# Designing a minibinder against a Nocardia DUF4254 protein

A tryptophan on one of the target's helices sits amid the binding site, offering its broad ring to both of the binder's contacting helices. The target is a DUF4254 domain-containing protein from Nocardia, possibly represented by just one domain, and the binder has 63 residues. Every structure and every effect on binding described here comes from computation rather than experiment.

Target sequence: MYAPQRDGVDRPSAGTAVAHRPDRRTSADRRWSDGPAPLLPDWHELLAAFLGHIGDQPGDHPVTRWARALAELHLERRDDPPHTAEIDRRRGELVARIDGWVATHTVSRPSAGSLGAAVDAMAAAQVRAAHLLRSVESVSDERVHSAWFLLASLADGWTDLVQQRTGVRWSRPAHDG

Starting binder: MKRYIEYLKEILREMKEAIDKNPEALSSYFKFIEKLIEDEDFVEIVEKDESLRELVEKVRKNR

The predicted pose of the binder on its target:
């Protein structure tokens, strides 16, 4: 897990040697990634952060911490409509921090979309889905099905984006014996 | 132990409670539960809870 250094600067520390790895189970992680731990949290870790259970420690992965913050902003957005514009500005800043961290710490970068935007979308979907779960009386309501289906679909999308962004290490070894 | 696995188990408990009240709710949560239980480490912990084991088995049976 990683901690921010100071104002406006997020820099990884040497915290990648810790036992945070089992949470990041992807198919790419299981093939030839016996080397360094995956650089990005998997969707299970992100989900726990969205729920407020992790991502509040300085040693947590920066993306996991920013994911938690994004989910908190989506909760505030539901509860504080007059401040929606300021909340959305803060979400944009977190999305940019995630994208900046990814650009700095991954060895390959596809031209496809923003990983920060993917985390933001997952956070929004989780907040809505959890709200419906806790307030549900309408089991046949299409909103309930759609919310949880979307979250599952976004988790698949995250897994694909991570593999795509780190594919040099996970997709096709050119010289592996 | 992975501390976040215990937290994700709480989501399944909430879903199990909703399903117990309205069995049709399973169809609403099915894809998410199916995806969550792809993680074998998660399933190992969840299946120690008898009521959650039943839910996991039902989802796997209907894949």
């Amino acid at each position: 897990m990683y901690a921010p250094q100071r104002d406006g600067v997020d820099r990884p520390s040497a915290g990648t040697a810790v036992a945070h790895r089992p949470d990041r189970r992807t198919s790419a992680d299981r093939r030839w990634s016996d080397g360094p731990a995956p650089l990005l949290p998997d969707w299970h870790e992100l989900l726990a952060a969205f729920l407020g259970h992790i991502g509040d420690q300085p040693g947590d992965h920066p993306v996991t911490r920013w994911a938690r913050a994004l989910a908190e902003l989506h909760l505030e957005r539901r509860d504080d409509p007059p401040h929606t514009a300021e909340i959305d500005r803060r979400r944009g800043e977190l999305v940019a921090r995630i994208d900046g961290w990814v650009a700095t710490h991954t060895v390959s970068r596809p031209s496809a979309g923003s990983l920060g935007a993917a985390v933001d979308a997952m956070a929004a979907a989780q907040v809505r889905a959890a709200h419906l779960l806790r307030s549900v009386e309408s089991v046949s309501d299409e909103r309930v099905h759609s919310a949880w289906f979307l979250l599952a679909s976004l988790a698949d999308g995250w897994t694909d984006l991570v593999q795509q962004r780190t594919g040099v290490r996970w997709s096709r070894p050119a010289h592996d014996g | 132990m992975k501390r976040y696995i215990e937290y994700l188990k709480e989501i399944l408990r909430e879903m199990k409670e909703a399903i117990d009240k309205n069995p049709e709710a399973l169809s609403s949560y099915f894809k998410f539960i199916e995806k969550l239980i792809e993680d074998e480490d998660f399933v190992e912990i969840v299946e120690k809870d008898e009521s959650l084991r039943e839910l996991v088995e039902k989802v796997r049976k209907n894949r």

That tryptophan is W148, and the target's W43, L47, L51 and L133 extend the nonpolar surface around it. Each variant is made from the running best, initially the starting binder, and compared with it.

## 1. E to D at position 24 and R to Q at position 63

Together, these substitutions are predicted to boost binding, and both are carried forward. Binder position 24, in helix 2, only grazes the target's S140 with either side chain, while position 63, at the chain's end, makes no lasting contact. Elsewhere, binder R3 stops resting against the target's I54. These contacts do not explain the gain, and neither substitution can be credited alone.

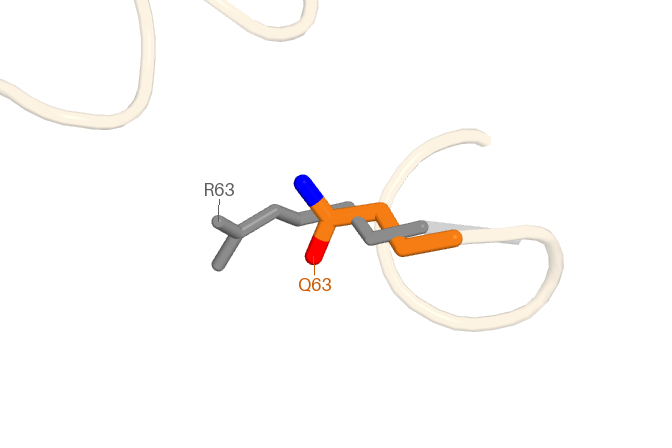
R to Q at position 63, with no target residue near enough to draw; close-ups show old side chains in gray, new ones in orange and target residues in blue. The close-ups each come from a single predicted structure, whose polar contacts are dashed; the text follows the consensus of the predictions, so the two can differ.

## 2. S to M at position 28

Methionine here is expected to hurt considerably and is not kept. The binder's serine, in helix 2, lies against the target's V144 and H145 and hydrogen-bonds to the backbone of V139. Methionine touches all of these and S140, but the hydrogen bond is lost and the binder shifts, suggesting that the side chain is too long for this spot.

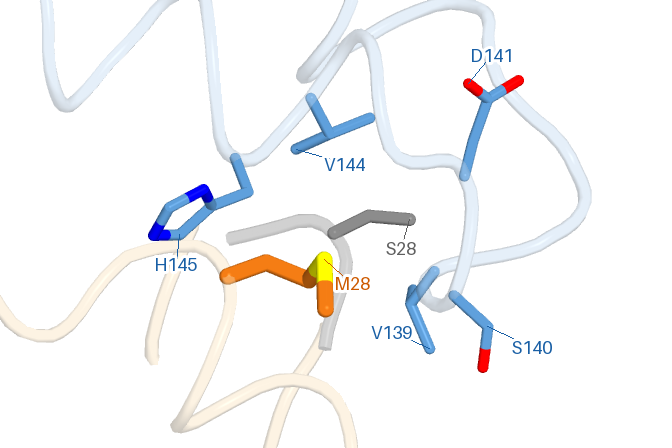
S to M at position 28, with the target's V139, S140, D141, V144 and H145.

## 3. F to E at position 32

A large loss of binding is predicted, so phenylalanine stays. From helix 2, its ring nestles among the target's W43, L47, W148, L151 and A152. With glutamate, the binder has no reliable modelled placement. Exchanging an aromatic ring for a charge in such nonpolar surroundings is the likely cause.

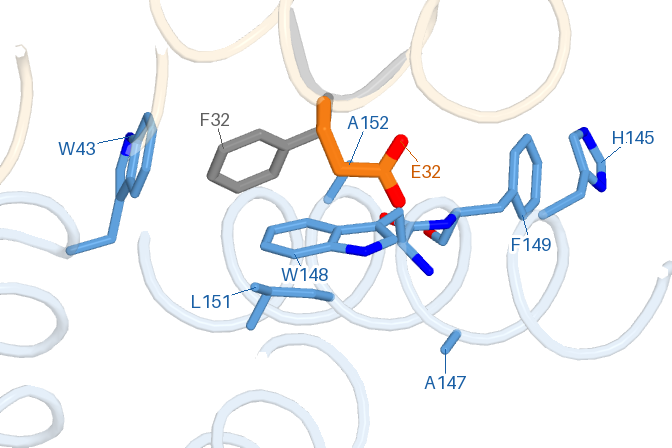
F to E at position 32, laid onto the earlier pose, with target residues including W43, W148, L151 and A152.

## 4. Y to H at position 4 and I to W at position 11

This pair in helix 1 is predicted to diminish binding sharply and is discarded. Histidine keeps the tyrosine's contacts with the target's H44 and E45 and adds A48. Tryptophan retains L51 and W148 and reaches Q126 and A130, but gives up the isoleucine's contact with L47. The bulky indole may fit poorly, although the two substitutions cannot be separated.

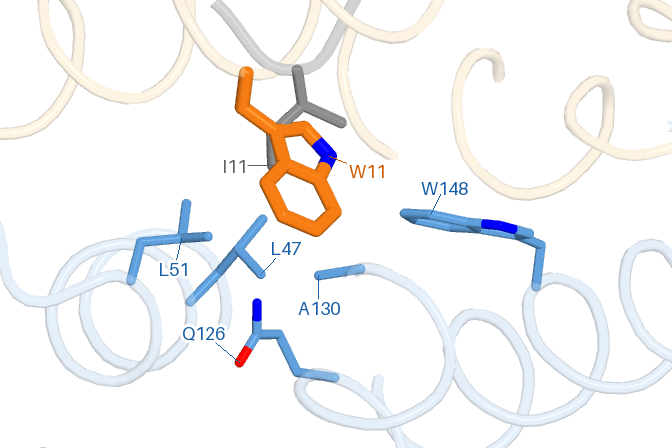
I to W at position 11, with the target's L47, L51, Q126, A130 and W148.

## 5. K to Q at position 35

Glutamine is expected to hurt badly, and the running best stands. The lysine in helix 2 stretches across the target's W43, A152 and A155 and forms a salt bridge with D156. Glutamine touches only A152, hydrogen-bonding to its backbone. Elsewhere, binder L8 gains the target's A48 while binder I11 loses L47, so the penalty need not arise at position 35 itself.

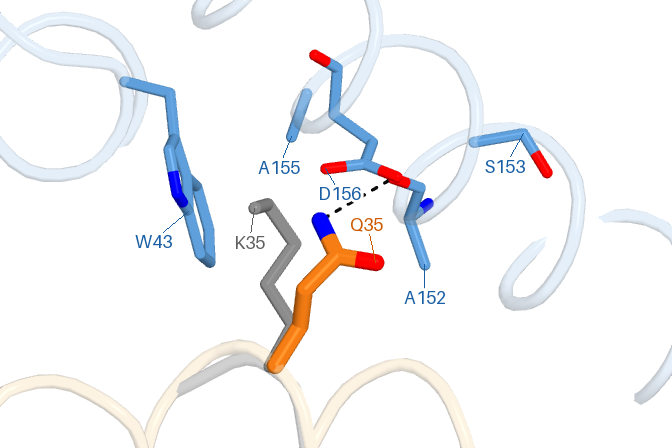
K to Q at position 35, with the old binder laid onto the new pose, beside the target's W43, A152, S153, A155 and D156.

## 6. N to D at position 22

The prediction is for diminished binding, so asparagine is retained. This binder loop residue leans on the target's V139. Aspartate instead hydrogen-bonds to S140, while binder A18 picks up V139. Bringing a charge to the interface may cost more than the new bond repays, but the contacts leave the reason open.

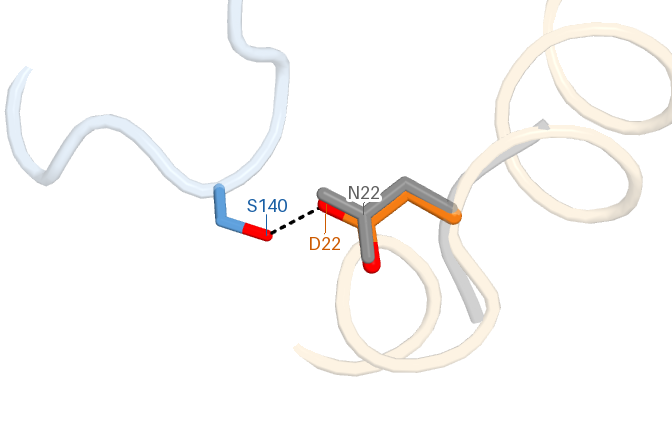
N to D at position 22, with the old binder laid onto the new pose, beside the target's S140.

## 7. M to I at position 15

Isoleucine is expected to help, and this variant becomes the running best. Both side chains reach from helix 1 to the target's L133 and W148, and the shorter, less flexible isoleucine may fit them more snugly. The surroundings also adjust: binder Y4 and L8 gain the target's A48, and binder L36 forms a backbone hydrogen bond with H44. Binder I11 loses L47, and S28 loses its bond to V139.

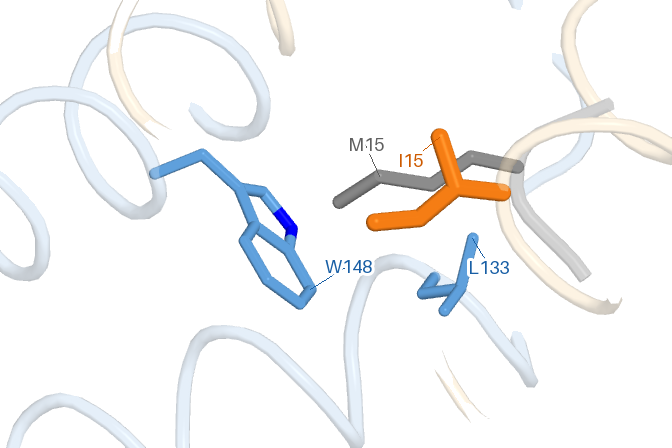
M to I at position 15, with the target's L133 and W148.

## 8. S to N at position 28

Predicted binding is essentially unchanged, and serine remains. Asparagine keeps the contacts with the target's V144 and H145 and restores the hydrogen bond to the V139 backbone, to no evident benefit. Together with the methionine result, this suggests that a compact polar side chain suits the position.

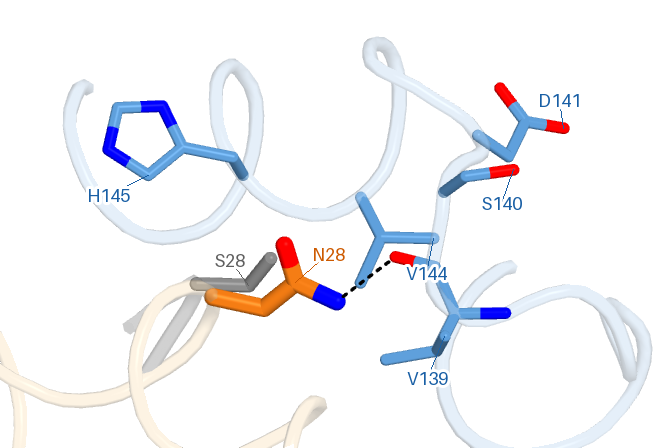
S to N at position 28, with the target's V139, S140, D141, V144 and H145.

## 9. I to Y at position 15

Tyrosine is predicted to diminish binding greatly and is dropped. Where isoleucine rested against the target's L133 and W148, the variant yields no dependable arrangement of the complex. A space that accepts methionine and isoleucine is probably too tight for a rigid, hydroxyl-bearing ring.

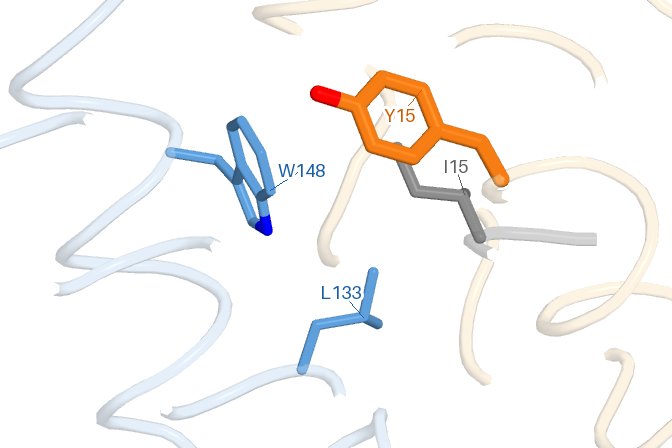
I to Y at position 15, with the target's L133 and W148.

## 10. I to Y at position 11

This substitution is predicted to boost binding and joins the running best. Isoleucine at this point touches the target's L51 and W148. Tyrosine keeps both, extends to L47, L133 and Q126, and hydrogen-bonds to Q126, although binder Y4 loses the target's A48 and I54. The ring appears to fill a nonpolar hollow while finding a polar partner at its edge. Tryptophan, tried only alongside another substitution, reached Q126 without that bond and missed L47.

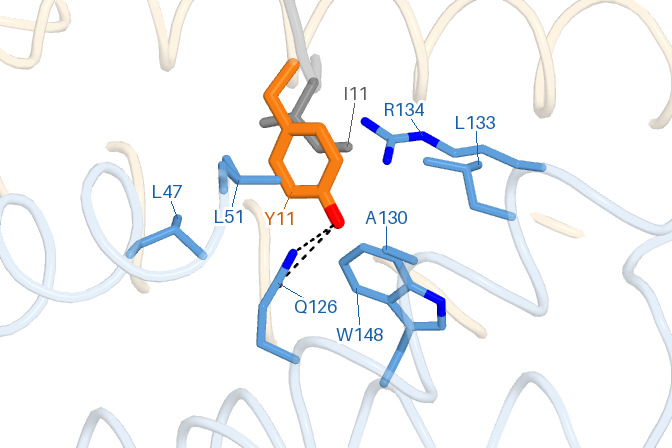
I to Y at position 11, with the target's L47, L51, Q126, A130, L133, R134 and W148.

## 11. R to K at position 53

The exchange is expected to be neutral and is not adopted. Binder position 53, in helix 4, has no persistent contact with the target as either residue, and the positive charge is conserved.

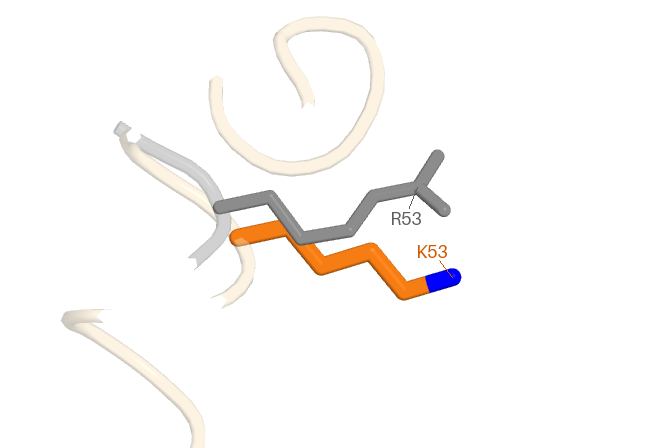
R to K at position 53, with no target residue near enough to draw.

## 12. S to K at position 27

Lysine makes little difference to predicted binding, so serine stays. Both merely brush the target's H145 from helix 2. Unlike neighboring position 28, this one seems peripheral enough to accept a long side chain.

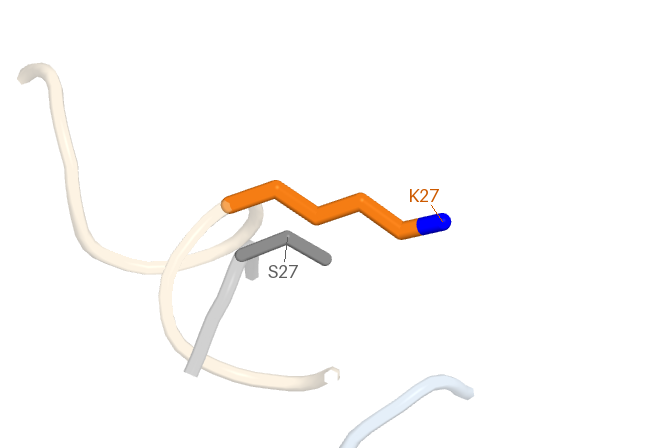
S to K at position 27, with no target residue near enough to draw.

## 13. K to I at position 35

Binding is predicted to stay about level, and lysine is kept. Isoleucine holds on to the target's W43 and touches A152, but loses A155 and the salt bridge with D156. Elsewhere, binder E14 loses L133 and binder L36 loses its bond to H44, while binder D39 is no longer close to the like-charged D42 of the target. The salt bridge appears dispensable in this design.

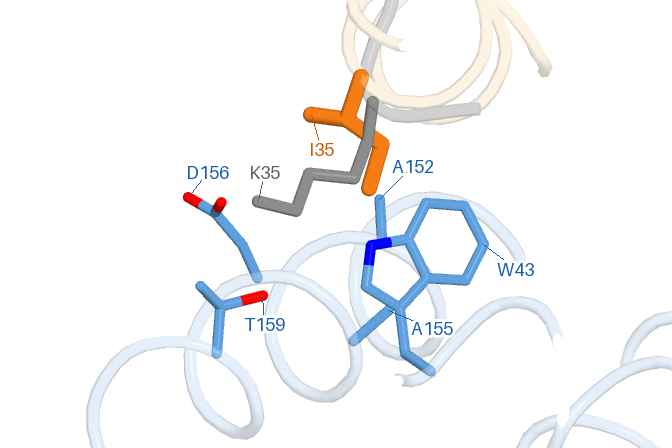
K to I at position 35, with the target's W43, A152, A155, D156 and T159.

## 14. K to M at position 35

Methionine is expected neither to help nor to hurt, leaving the running best in place. It follows the lysine's path over the target's W43, A155 and D156 and adds A152, without a salt bridge. Binder L8, E14 and L36 lose contacts with the target's A48, L133 and H44, respectively. An uncharged chain of similar length seems to serve equally well.

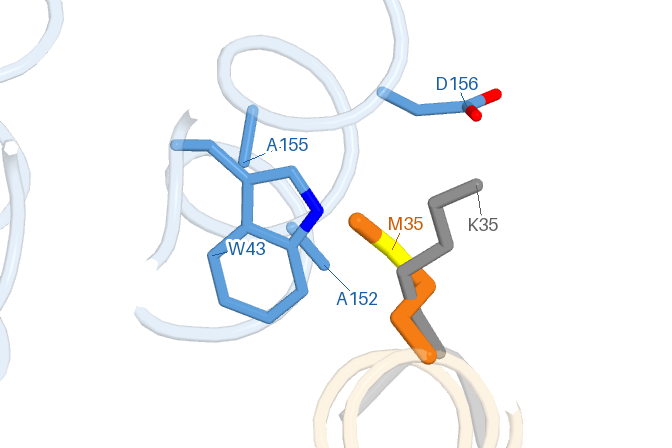
K to M at position 35, with the old binder laid onto the new pose, beside the target's W43, A152, A155 and D156.

## 15. K to S at position 35

No appreciable change in binding is predicted, and lysine again remains. Serine gives up the target's W43 and A155 and replaces the salt bridge with a hydrogen bond to D156. Neither length nor charge thus seems essential here. The large penalty for glutamine, which arose in an earlier design, is not explained by the loss of either.

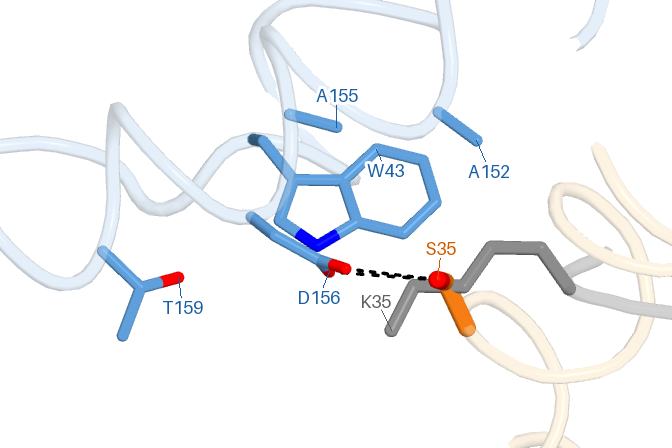
K to S at position 35, with the target's W43, A152, A155, D156 and T159.

## 16. E to R at position 14 and F to V at position 32

The combination is expected to hurt severely and is rejected. Binder E14 had touched the target's L133 and formed a salt bridge with R134, while F32 had lain among W43, L47, W148 and L151. The variant cannot be placed on the target with confidence. Arginine could repel R134, and valine could leave the aromatic site underfilled, so either or both may be responsible.

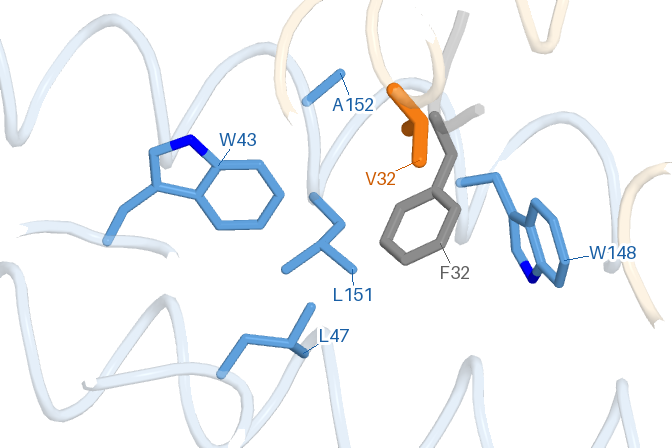
F to V at position 32, with the target's W43, L47, W148, L151 and A152.

## What the target wants from a binder

The best design overall is variant 10, which carries I to Y at position 11, M to I at position 15, E to D at position 24 and R to Q at position 63. Its modelled interface is confident, and it is predicted to bind far better than the starting binder.

Final binder: MKRYIEYLKEYLREIKEAIDKNPDALSSYFKFIEKLIEDEDFVEIVEKDESLRELVEKVRKNQ

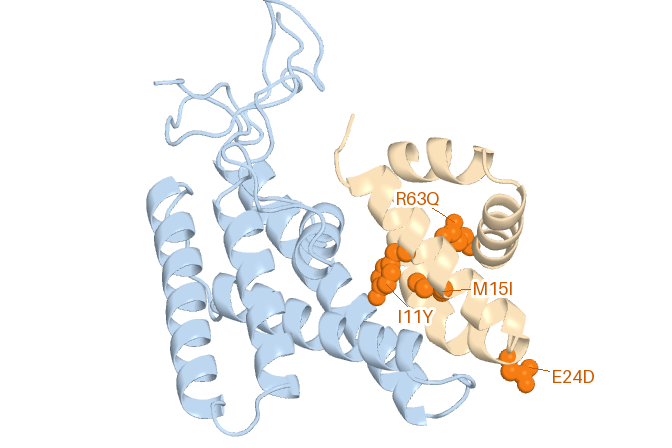
The final complex, with the target in pale blue, the binder in pale orange and side chains that differ from the start as orange spheres.

The predictions favor a closely fitted nonpolar core around the target's W148. This means phenylalanine at binder position 32, a compact aliphatic residue such as isoleucine at 15, and tyrosine at 11, where it also hydrogen-bonds to Q126. Binder L8, Y29 and L36 extend this core, though they were never varied. At the rim, the predictions favor a small polar residue at 28 and asparagine over aspartate at 22. Glutamate at 14, facing the target's R134, is reasonable to keep but was not tested alone. Positions 27 and 53 accept lysine, and 35 accepts several quite different side chains.

The predictions argue against a negative charge at 32, tyrosine at 15, methionine at 28 and, for unclear reasons, glutamine at 35. Histidine at 4 with tryptophan at 11, and arginine at 14 with valine at 32, are disfavored as pairs.